Fitting an Antibody to a Plant Alba-Like Domain

How does an antibody hold a surface where a polar, lysine-bearing loop runs into a helix with exposed hydrocarbon side chains? Charged groups need partners to make up for the water they lose, while nonpolar groups need a close-fitting cover. This is the problem posed by our target, a DNA/RNA-binding protein Alba-like domain-containing protein from Mesangiospermae.

Target sequence: MEGITEGVNKMSVSETQKKNRIQVSNTKKSLFFYVNLSKRYMQQYNEVELSALGMAISTVVTIAEILKNNGFAVEKKIRTLTVDMRDDPGARPIPKAKIEIVLGKTEKFDELMAAEAEQNGDNEEQQN

Starting antibody Fv: VH: QVQLVQSGAEVKKPGASVKVSCKGSGYTFTDYSLHWVRQAPGQRLEWIGEIDPEYDYAYYNQKFKGRVTLTVDISASTAYMELSSLRSEDTAVYYCARLRLPRSSPDDPDVWGQGTLVTVSS VL: DVVMTQSPLSLPVTPGEPASISCRSSQSLFNLLGFNALNWYLQKPGQSPQLLIYGASNRASGVPDRFSGSGSGTDFTLKISRVEAEDVGVYYCMQQVTDPWTFGQGTKVEIK

Co-folded model of the target and the binder:
């Protein structure tokens, strides 16, 4: 999705694009891929930024709720906006809704990550 | 037309490693995750993991963590699965797949590679 | 891991007769997006798996309407209204509700 991802190259074209940013699609990657990537970004960067357009907005909200309800994340910021998009080359732009959500780790985050690894049978990596 | 083409069959000894390739065509390689699934003779299908070229992130079934590495070469539109410390139990057909998601368009298919037989024998 | 249990494991059928395959999961497959994340695959002899049904009840593109899926929660069924010779193979259910994604044992459908 060109133009929506704030550049076709990962984060290399803009200093404002953080390494902890995920643009969510409900047609390209699994829900739990995004959940696990979010946990990794919170582990590495203390926060994760999620964004989605149109039909993928429900998926972003679902990812956020999974993380919050399971105790991994606190909601820091939610922003909604309208962006103009072209569905076809040469077509006029059509406005689409966009959501941006910033999640931060909870005080229990590290404990929960360690417990999750133990429950999956990978407890030797839980060396404290 | 979307296609996934895998490397040919391999015969390995216990303790060796194997690297299976999966070349994608007919779509933008970085737009979709690729999944790896194996099937030992007469056994059920078993999900190995998922790799996403866009985020350069792999997520593994814990059963295989520590022995499997998923990688991509974006310029070649190719994914790789490397499995180390092979045992006879690893004898299986290994598939790469672009699996349909539940909310994908009705026209968005599952796309599977042809499979790669890996035989581990002394 | 979510355990997927199929029955029967072997299903000999007469062409033209109906067939029914059961799949039970160890936990609910109803996901937070509001649908059952259960797929059915057919693996014909010597071929890669092919998707028949997604979301418990939706036929994939190109799948004949003699195939139908039903069920919710933990109990799911694949039905073939009239079995044809080309339908032989092993049928698998697979859950996409949580990682790792898991498959049933398979049901071998063959012409008797």
């Amino acid at each position: 999705m060109e133009g929506i991802t704030e550049g076709v190259n990962k984060m290399s074209v803009s200093e404002t694009q953080k390494k902890n940013r995920i643009q969510v699609s409900n047609t390209k990657k699994s829900l739990f891929f995004y959940v696990n990537l979010s946990k990794r970004y919170m582990q590495q960067y203390n926060e994760v930024e999620l964004s989605a357009l149109g039909m993928a907005i429900s998926t972003v909200v679902t990812i956020a709720e999974i993380l919050k309800n399971n105790g991994f994340a606190v909601e820091k910021k939610i922003r909604t906006l309208t962006v103009d998009m072209r569905d076809d080359p040469g077509a006029r732009p059509i406005p689409k809704a966009k959501i941006e959500i910033v999640l931060g780790k909870t005080e229990k985050f590290d404990e929960l990550m360690a417990a999750e690894a133990e429950q999956n049978g990978d407890n030797e990596e839980q060396q404290n | 037309q979307v296609q996934l083409v895998q490397s040919g069959a391999e015969v390995k000894k216990p303790g060796a490693s194997v690297k299976v390739s999966c070349k994608g065509s007919g779509y933008t390689f970085t737009d979709y995750s690729l999944h790896w699934v194996r099937q030992a003779p007469g056994q059920r299908l078993e999900w190995i993991g998922e790799i996403d070229p866009e985020y350069d992130y792999a997520y593994y079934n814990q059963k295989f963590k520590g022995r499997v590495t998923l990688t991509v070469d974006i310029s070649a539109s190719t994914a790789y699965m490397e499995l180390s410390s092979l045992r006879s139990e690893d004898t299986a057909v290994y598939y790469c797949a672009r699996l349909r998601l539940p909310r994908s368009s009705p026209d968005d298919p599952d796309v599977w590679g042809q499979g790669t037989l890996v035989t581990v024998s002394s | 891991d979510v355990v997927m249990t199929q029955s029967p494991l072997s299903l000999p059928v007469t062409p033209g007769e109906p067939a029914s395959i059961s799949c039970r999961s160890s936990q609910s497959l109803f996901n937070l997006l509001g649908f059952n994340a259960l797929n059915w695959y057919l693996q014909k002899p010597g071929q890669s798996p092919q998707l028949l049904i997604y979301g418990a009840s939706n036929r994939a593109s190109g799948v004949p309407d003699r195939f139908s899926g039903s069920g919710s929660g933990t109990d799911f069924t694949l039905k073939i209204s009239r079995v044809e010779a080309e339908d032989v193979g092993v049928y698998y259910c697979m859950q996409q509700v949580t990682d790792p994604w898991t498959f049933g044992q398979g049901t071998k459908v063959e012409i008797k």

All structures and outcomes here are computed predictions, and none has been checked by experiment. H: and L: mark the antibody's heavy and light chains, target residues have no prefix, and numbering is sequential along each chain. Each trial alters the best design so far, called the reference.

Trial 1. What is the binding outcome of H:Y57F, in CDR-H2?

Result: A large predicted improvement, and the variant becomes the reference. The tyrosine lies against F33, L37 and R40 on the target helix. Phenylalanine keeps these neighbors and adds N36. Elsewhere, H:S33 and H:R103 gain hydrogen bonds to the target backbone and H:Y59 reaches F32, although H:D31 loses its salt bridge to K28. Without the hydroxyl, the ring probably settles more easily onto this largely nonpolar patch.

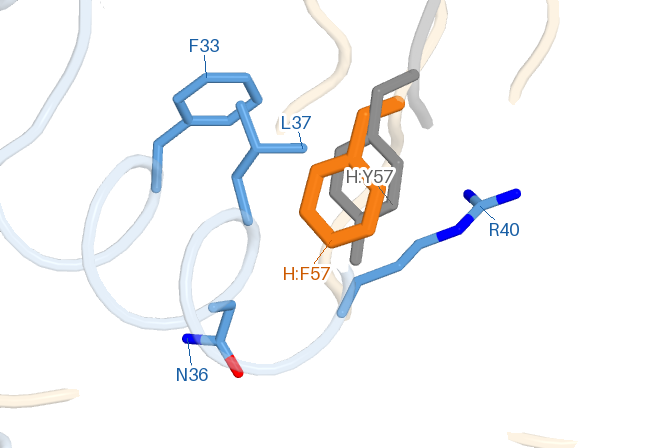
H:Y57F beside F33, N36, L37 and R40, with the old side chain gray, the new one orange and target residues blue. Dashes in these pictures mark polar contacts in a single prediction; the description keeps to bonds found in a majority of the models.

Trial 2. Would you label H:E54W/L:D99M a gain, a loss or neutral for binding?

Result: A large predicted loss, so the reference stands. H:E54 in CDR-H2 forms a salt bridge with K29, whereas tryptophan finds no lasting partner. In CDR-L3, methionine touches F32 just as aspartate does. Hydrogen bonds to the backbone of K28 and S30 also disappear. The missing charge pair is a likely cause, but the replacements are not tested separately.

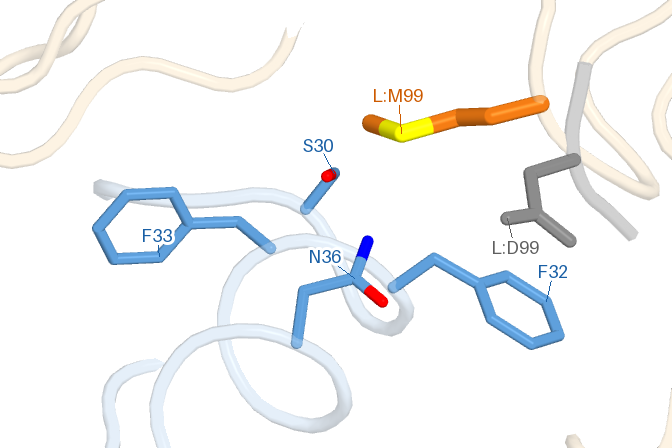
L:D99M with target residues S30, F32, F33 and N36.

Trial 3. Which binds more strongly, the reference or the CDR-H2 variant H:D52Q/H:F57W?

Result: The reference is predicted to be far stronger, and we keep it. There, H:D52 pairs with K29 and touches F33, while H:F57 covers the helix. The variant cannot be placed reliably, so its contacts are unknown. Removing a charge and enlarging a well-seated ring could each be responsible.

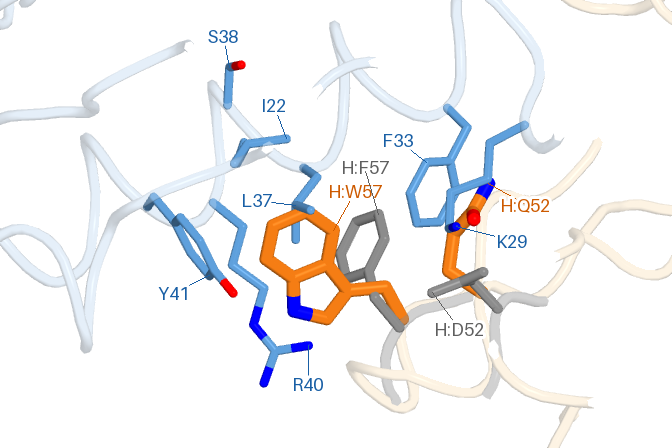
H:D52Q/H:F57W laid onto the reference pose, near target residues including K29, F33, L37 and R40.

Trial 4. Is H:S33T/H:R103N harmful or helpful?

Result: Very helpful, by prediction, and both replacements carry forward. In CDR-H1, serine's hydrogen bonding to the K28 backbone gives way to threonine's contact with K29 and F33. In CDR-H3, arginine touches N26 and bonds to S58 and the M55 backbone, while the shorter asparagine only grazes N26 and T27. The antibody shifts: H:T30 bonds to K29, H:D31 regains its salt bridge, and H:E50 lets go of S30 and F33. Both the added methyl group and the smaller CDR-H3 residue may favor this seating, and we cannot divide the credit.

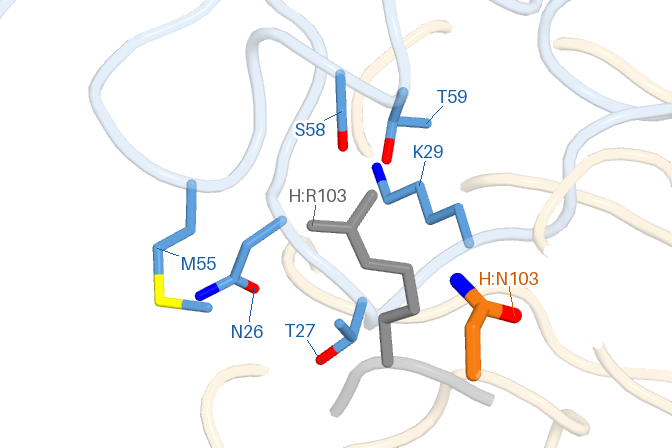
H:R103N with target residues N26, T27, K29, M55, S58 and T59.

Trial 5. How would L:D99L change the interaction with the target?

Result: It is predicted to change little, so we keep the aspartate. That residue rests against F32, whereas leucine merely brushes N36. Making this position nonpolar is apparently not enough.

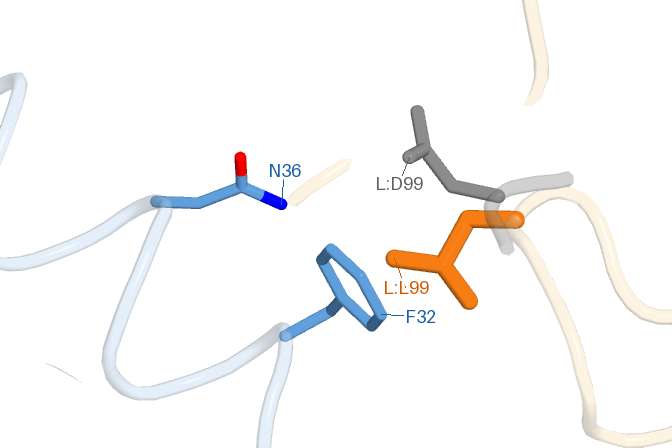
L:D99L beside target residues F32 and N36.

Trial 6. What outcome do you expect for binding from H:Y59V/H:L101I?

Result: No meaningful shift is predicted, and neither replacement is kept. Valine preserves the tyrosine's contact with N36, suggesting that this CDR-H2 position can do without a ring. In CDR-H3, leucine meets K29 and S30, and isoleucine extends that contact to T27 and K28. Losses elsewhere, including the bond from H:T30 to K29, may offset the addition.

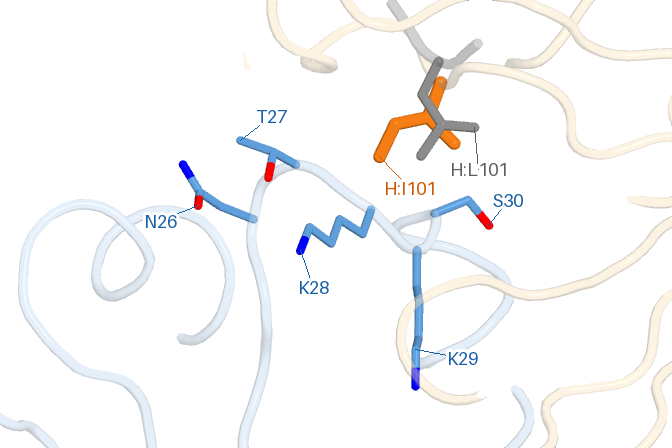
H:L101I along the target loop from N26 to S30.

Trial 7. Is H:Y55L/H:L101I a gain, a loss or neutral?

Result: A large computed loss, leaving the reference in place. H:Y55 in CDR-H2 fits against I22, F33 and L37 and hydrogen-bonds to the Q23 backbone. Leucine has no hydroxyl to offer and only skims F33, L37 and Y41. Isoleucine makes the same contacts as in the previous trial, so suspicion falls on the removal of the tyrosine.

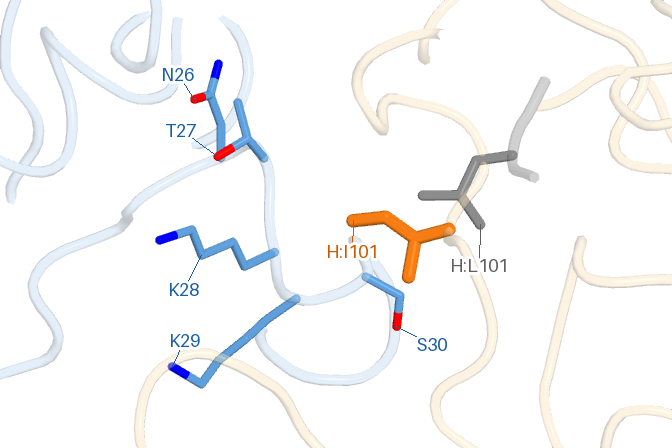
H:L101I in this variant, with target residues N26, T27, K28, K29 and S30.

Trial 8. Rank H:D31E against the reference: which binds more strongly?

Result: Neither; the predictions look equivalent, and aspartate stays. Glutamate gives up the close packing against K28 but preserves the salt bridge. This CDR-H1 position seems to accept an acid of either length.

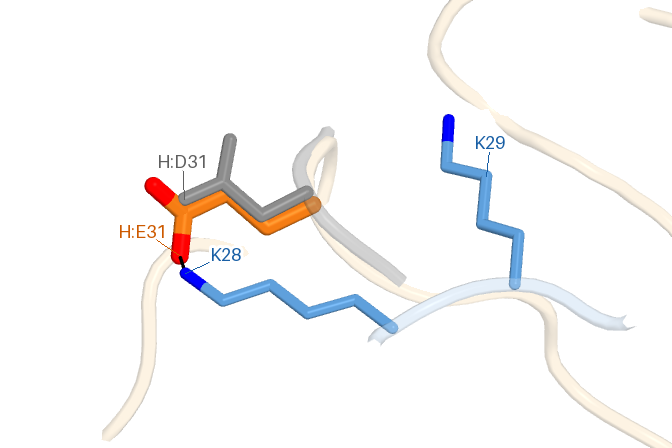
H:D31E beside target residues K28 and K29.

Trial 9. Does H:Y59H/H:D108S harm or help?

Result: It is predicted to do great harm, and the reference stands. Beforehand, H:Y59 contacts N36 and H:D108 in CDR-H3 scarcely reaches T27. Afterward there is no trustworthy arrangement of the complex, so contacts cannot explain the drop. Valine was tolerated in place of H:Y59, which leaves either a difficulty peculiar to histidine or a role for H:D108 in shaping its loop as possibilities.

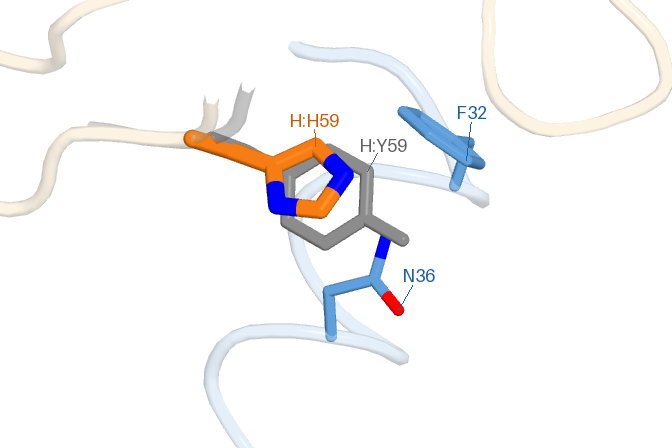
H:Y59H with target residues F32 and N36.

Trial 10. How would H:D31R/H:F57Y alter the interaction?

Result: It is expected to weaken it, so neither replacement is kept. Arginine still touches K28 but turns a salt bridge into a meeting of positive charges. Tyrosine keeps the phenylalanine's neighbors while restoring the hydroxyl disfavored in the first trial. Both plausibly contribute.

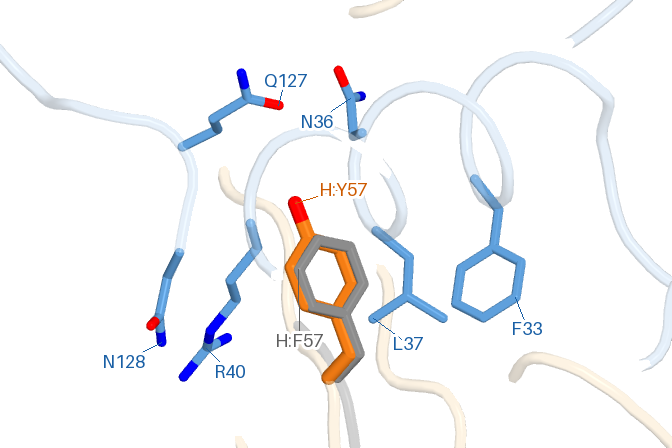
H:F57Y with target residues including F33, N36, L37 and R40.

Trial 11. What is the binding outcome of L:L32P/L:D99Y?

Result: A predicted improvement, giving us a new reference. In CDR-L1, leucine touches I66, while proline also meets L31 and F32. In CDR-L3, tyrosine retains the aspartate's contact with F32 and adds a hydrogen bond to S30. Fuller coverage of this nonpolar patch and the new bond may both matter, though neither replacement is tested alone.

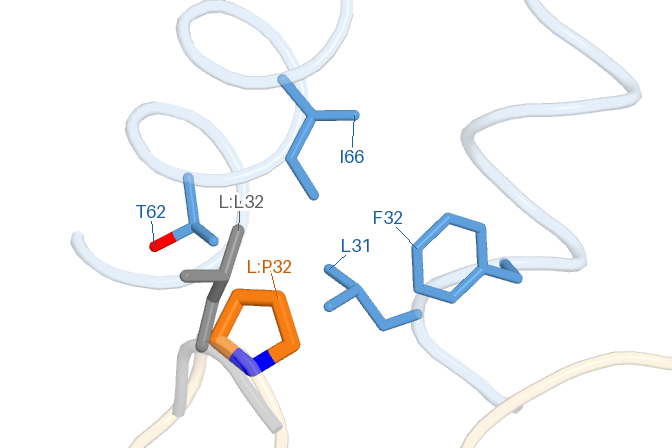
L:L32P with target residues L31, F32, T62 and I66.

Trial 12. Gain, loss or neutral: where does H:S104I belong?

Result: A predicted loss, so serine stays. Isoleucine turns a glancing CDR-H3 contact with T27 into a firm one, but H:T30 loses its bond to K29, and H:T33 parts from K29 and F33. The bulkier side chain seems to buy its local contact at the expense of CDR-H1.

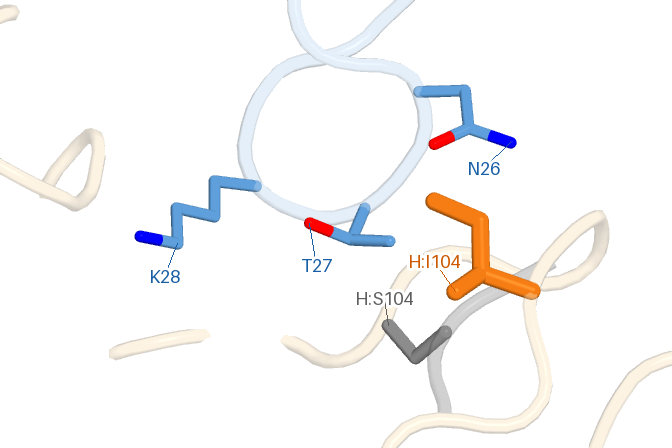
H:S104I beside target residues N26, T27 and K28.

Trial 13. Which holds the target more strongly, H:A58S or the reference?

Result: They are modelled as about equal, and we keep alanine. Neither residue makes a lasting target contact. Although its CDR-H2 neighbors meet the helix, the added hydroxyl apparently has nothing on the target to engage.

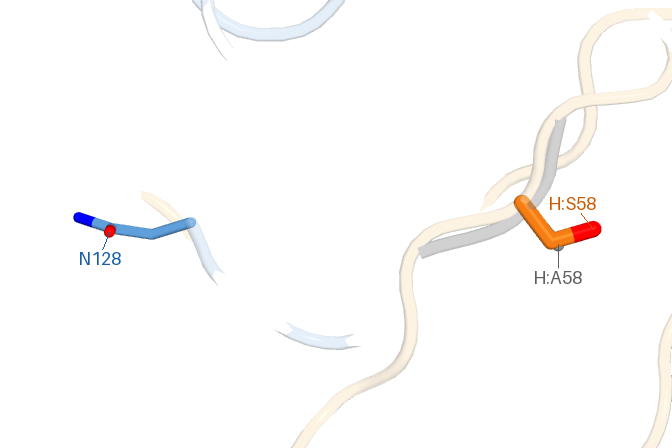
H:A58S with target residue N128.

Trial 14. Is H:N103G/L:Y99D harmful or helpful?

Result: Very harmful, according to the prediction, and the reference stands. In that reference, H:N103 bonds to the N26 backbone, whereas glycine only grazes T27. Aspartate trades the tyrosine's hold on S30 and F32 for a hydrogen bond to N36. The antibody shifts, separating H:T30 and H:T33 from their partners. A more flexible CDR-H3 and the missing ring could each unsettle the fit.

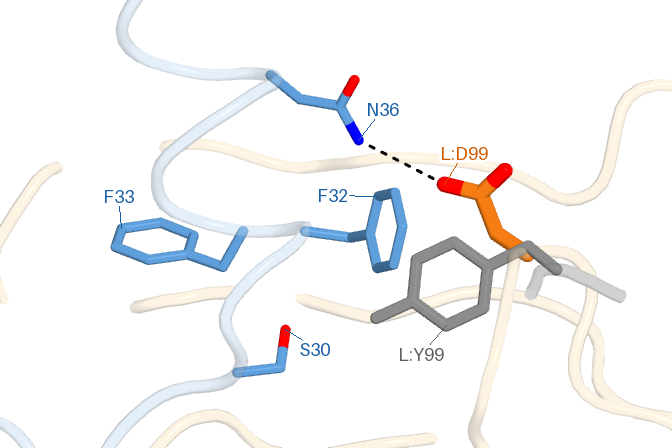
L:Y99D with target residues S30, F32, F33 and N36.

The best design overall comes from trial 11. It carries H:S33T/H:Y57F/H:R103N/L:L32P/L:D99Y, has a confidently modelled interface, and is predicted to bind far better than the start.

Its sequence: VH: QVQLVQSGAEVKKPGASVKVSCKGSGYTFTDYTLHWVRQAPGQRLEWIGEIDPEYDFAYYNQKFKGRVTLTVDISASTAYMELSSLRSEDTAVYYCARLRLPNSSPDDPDVWGQGTLVTVSS VL: DVVMTQSPLSLPVTPGEPASISCRSSQSLFNPLGFNALNWYLQKPGQSPQLLIYGASNRASGVPDRFSGSGSGTDFTLKISRVEAEDVGVYYCMQQVTYPWTFGQGTKVEIK

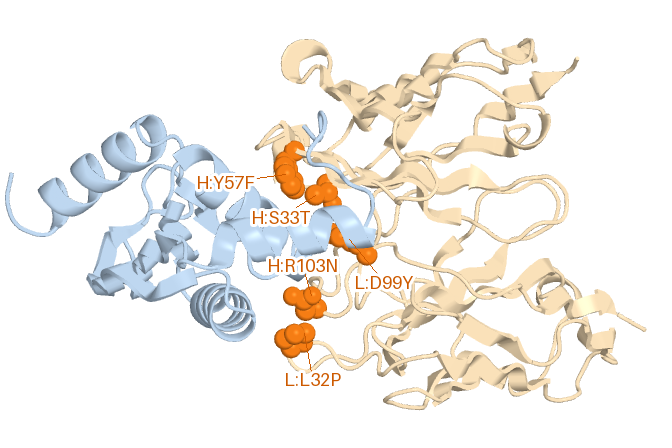
The whole final complex, with the target pale blue, the antibody pale orange and side chains that differ from the start as orange spheres.

What, then, does this target want? At its loop, the predictions favor acids facing the lysines: aspartate or glutamate at H:31 for K28, and H:D52 and H:E54 for K29. On the helix they favor the plain ring of H:F57 beside H:Y55, which also bonds to the neighboring strand. They favor H:T33 against K29 and F33 together with a short, polar H:N103, and L:P32 together with L:Y99 around F32, with the evidence in each case applying to the pair.

There appears to be latitude for serine at H:58, and for valine at H:59 combined with isoleucine at H:101. The predictions disfavor extra bulk at H:104, at least as isoleucine, and a hydroxyl on the H:57 ring. With less certainty, because the replacements come in pairs, they also argue against removing or reversing the lysine-facing charges, shrinking H:Y55, enlarging H:F57, or combining histidine at H:59 with the loss of H:D108.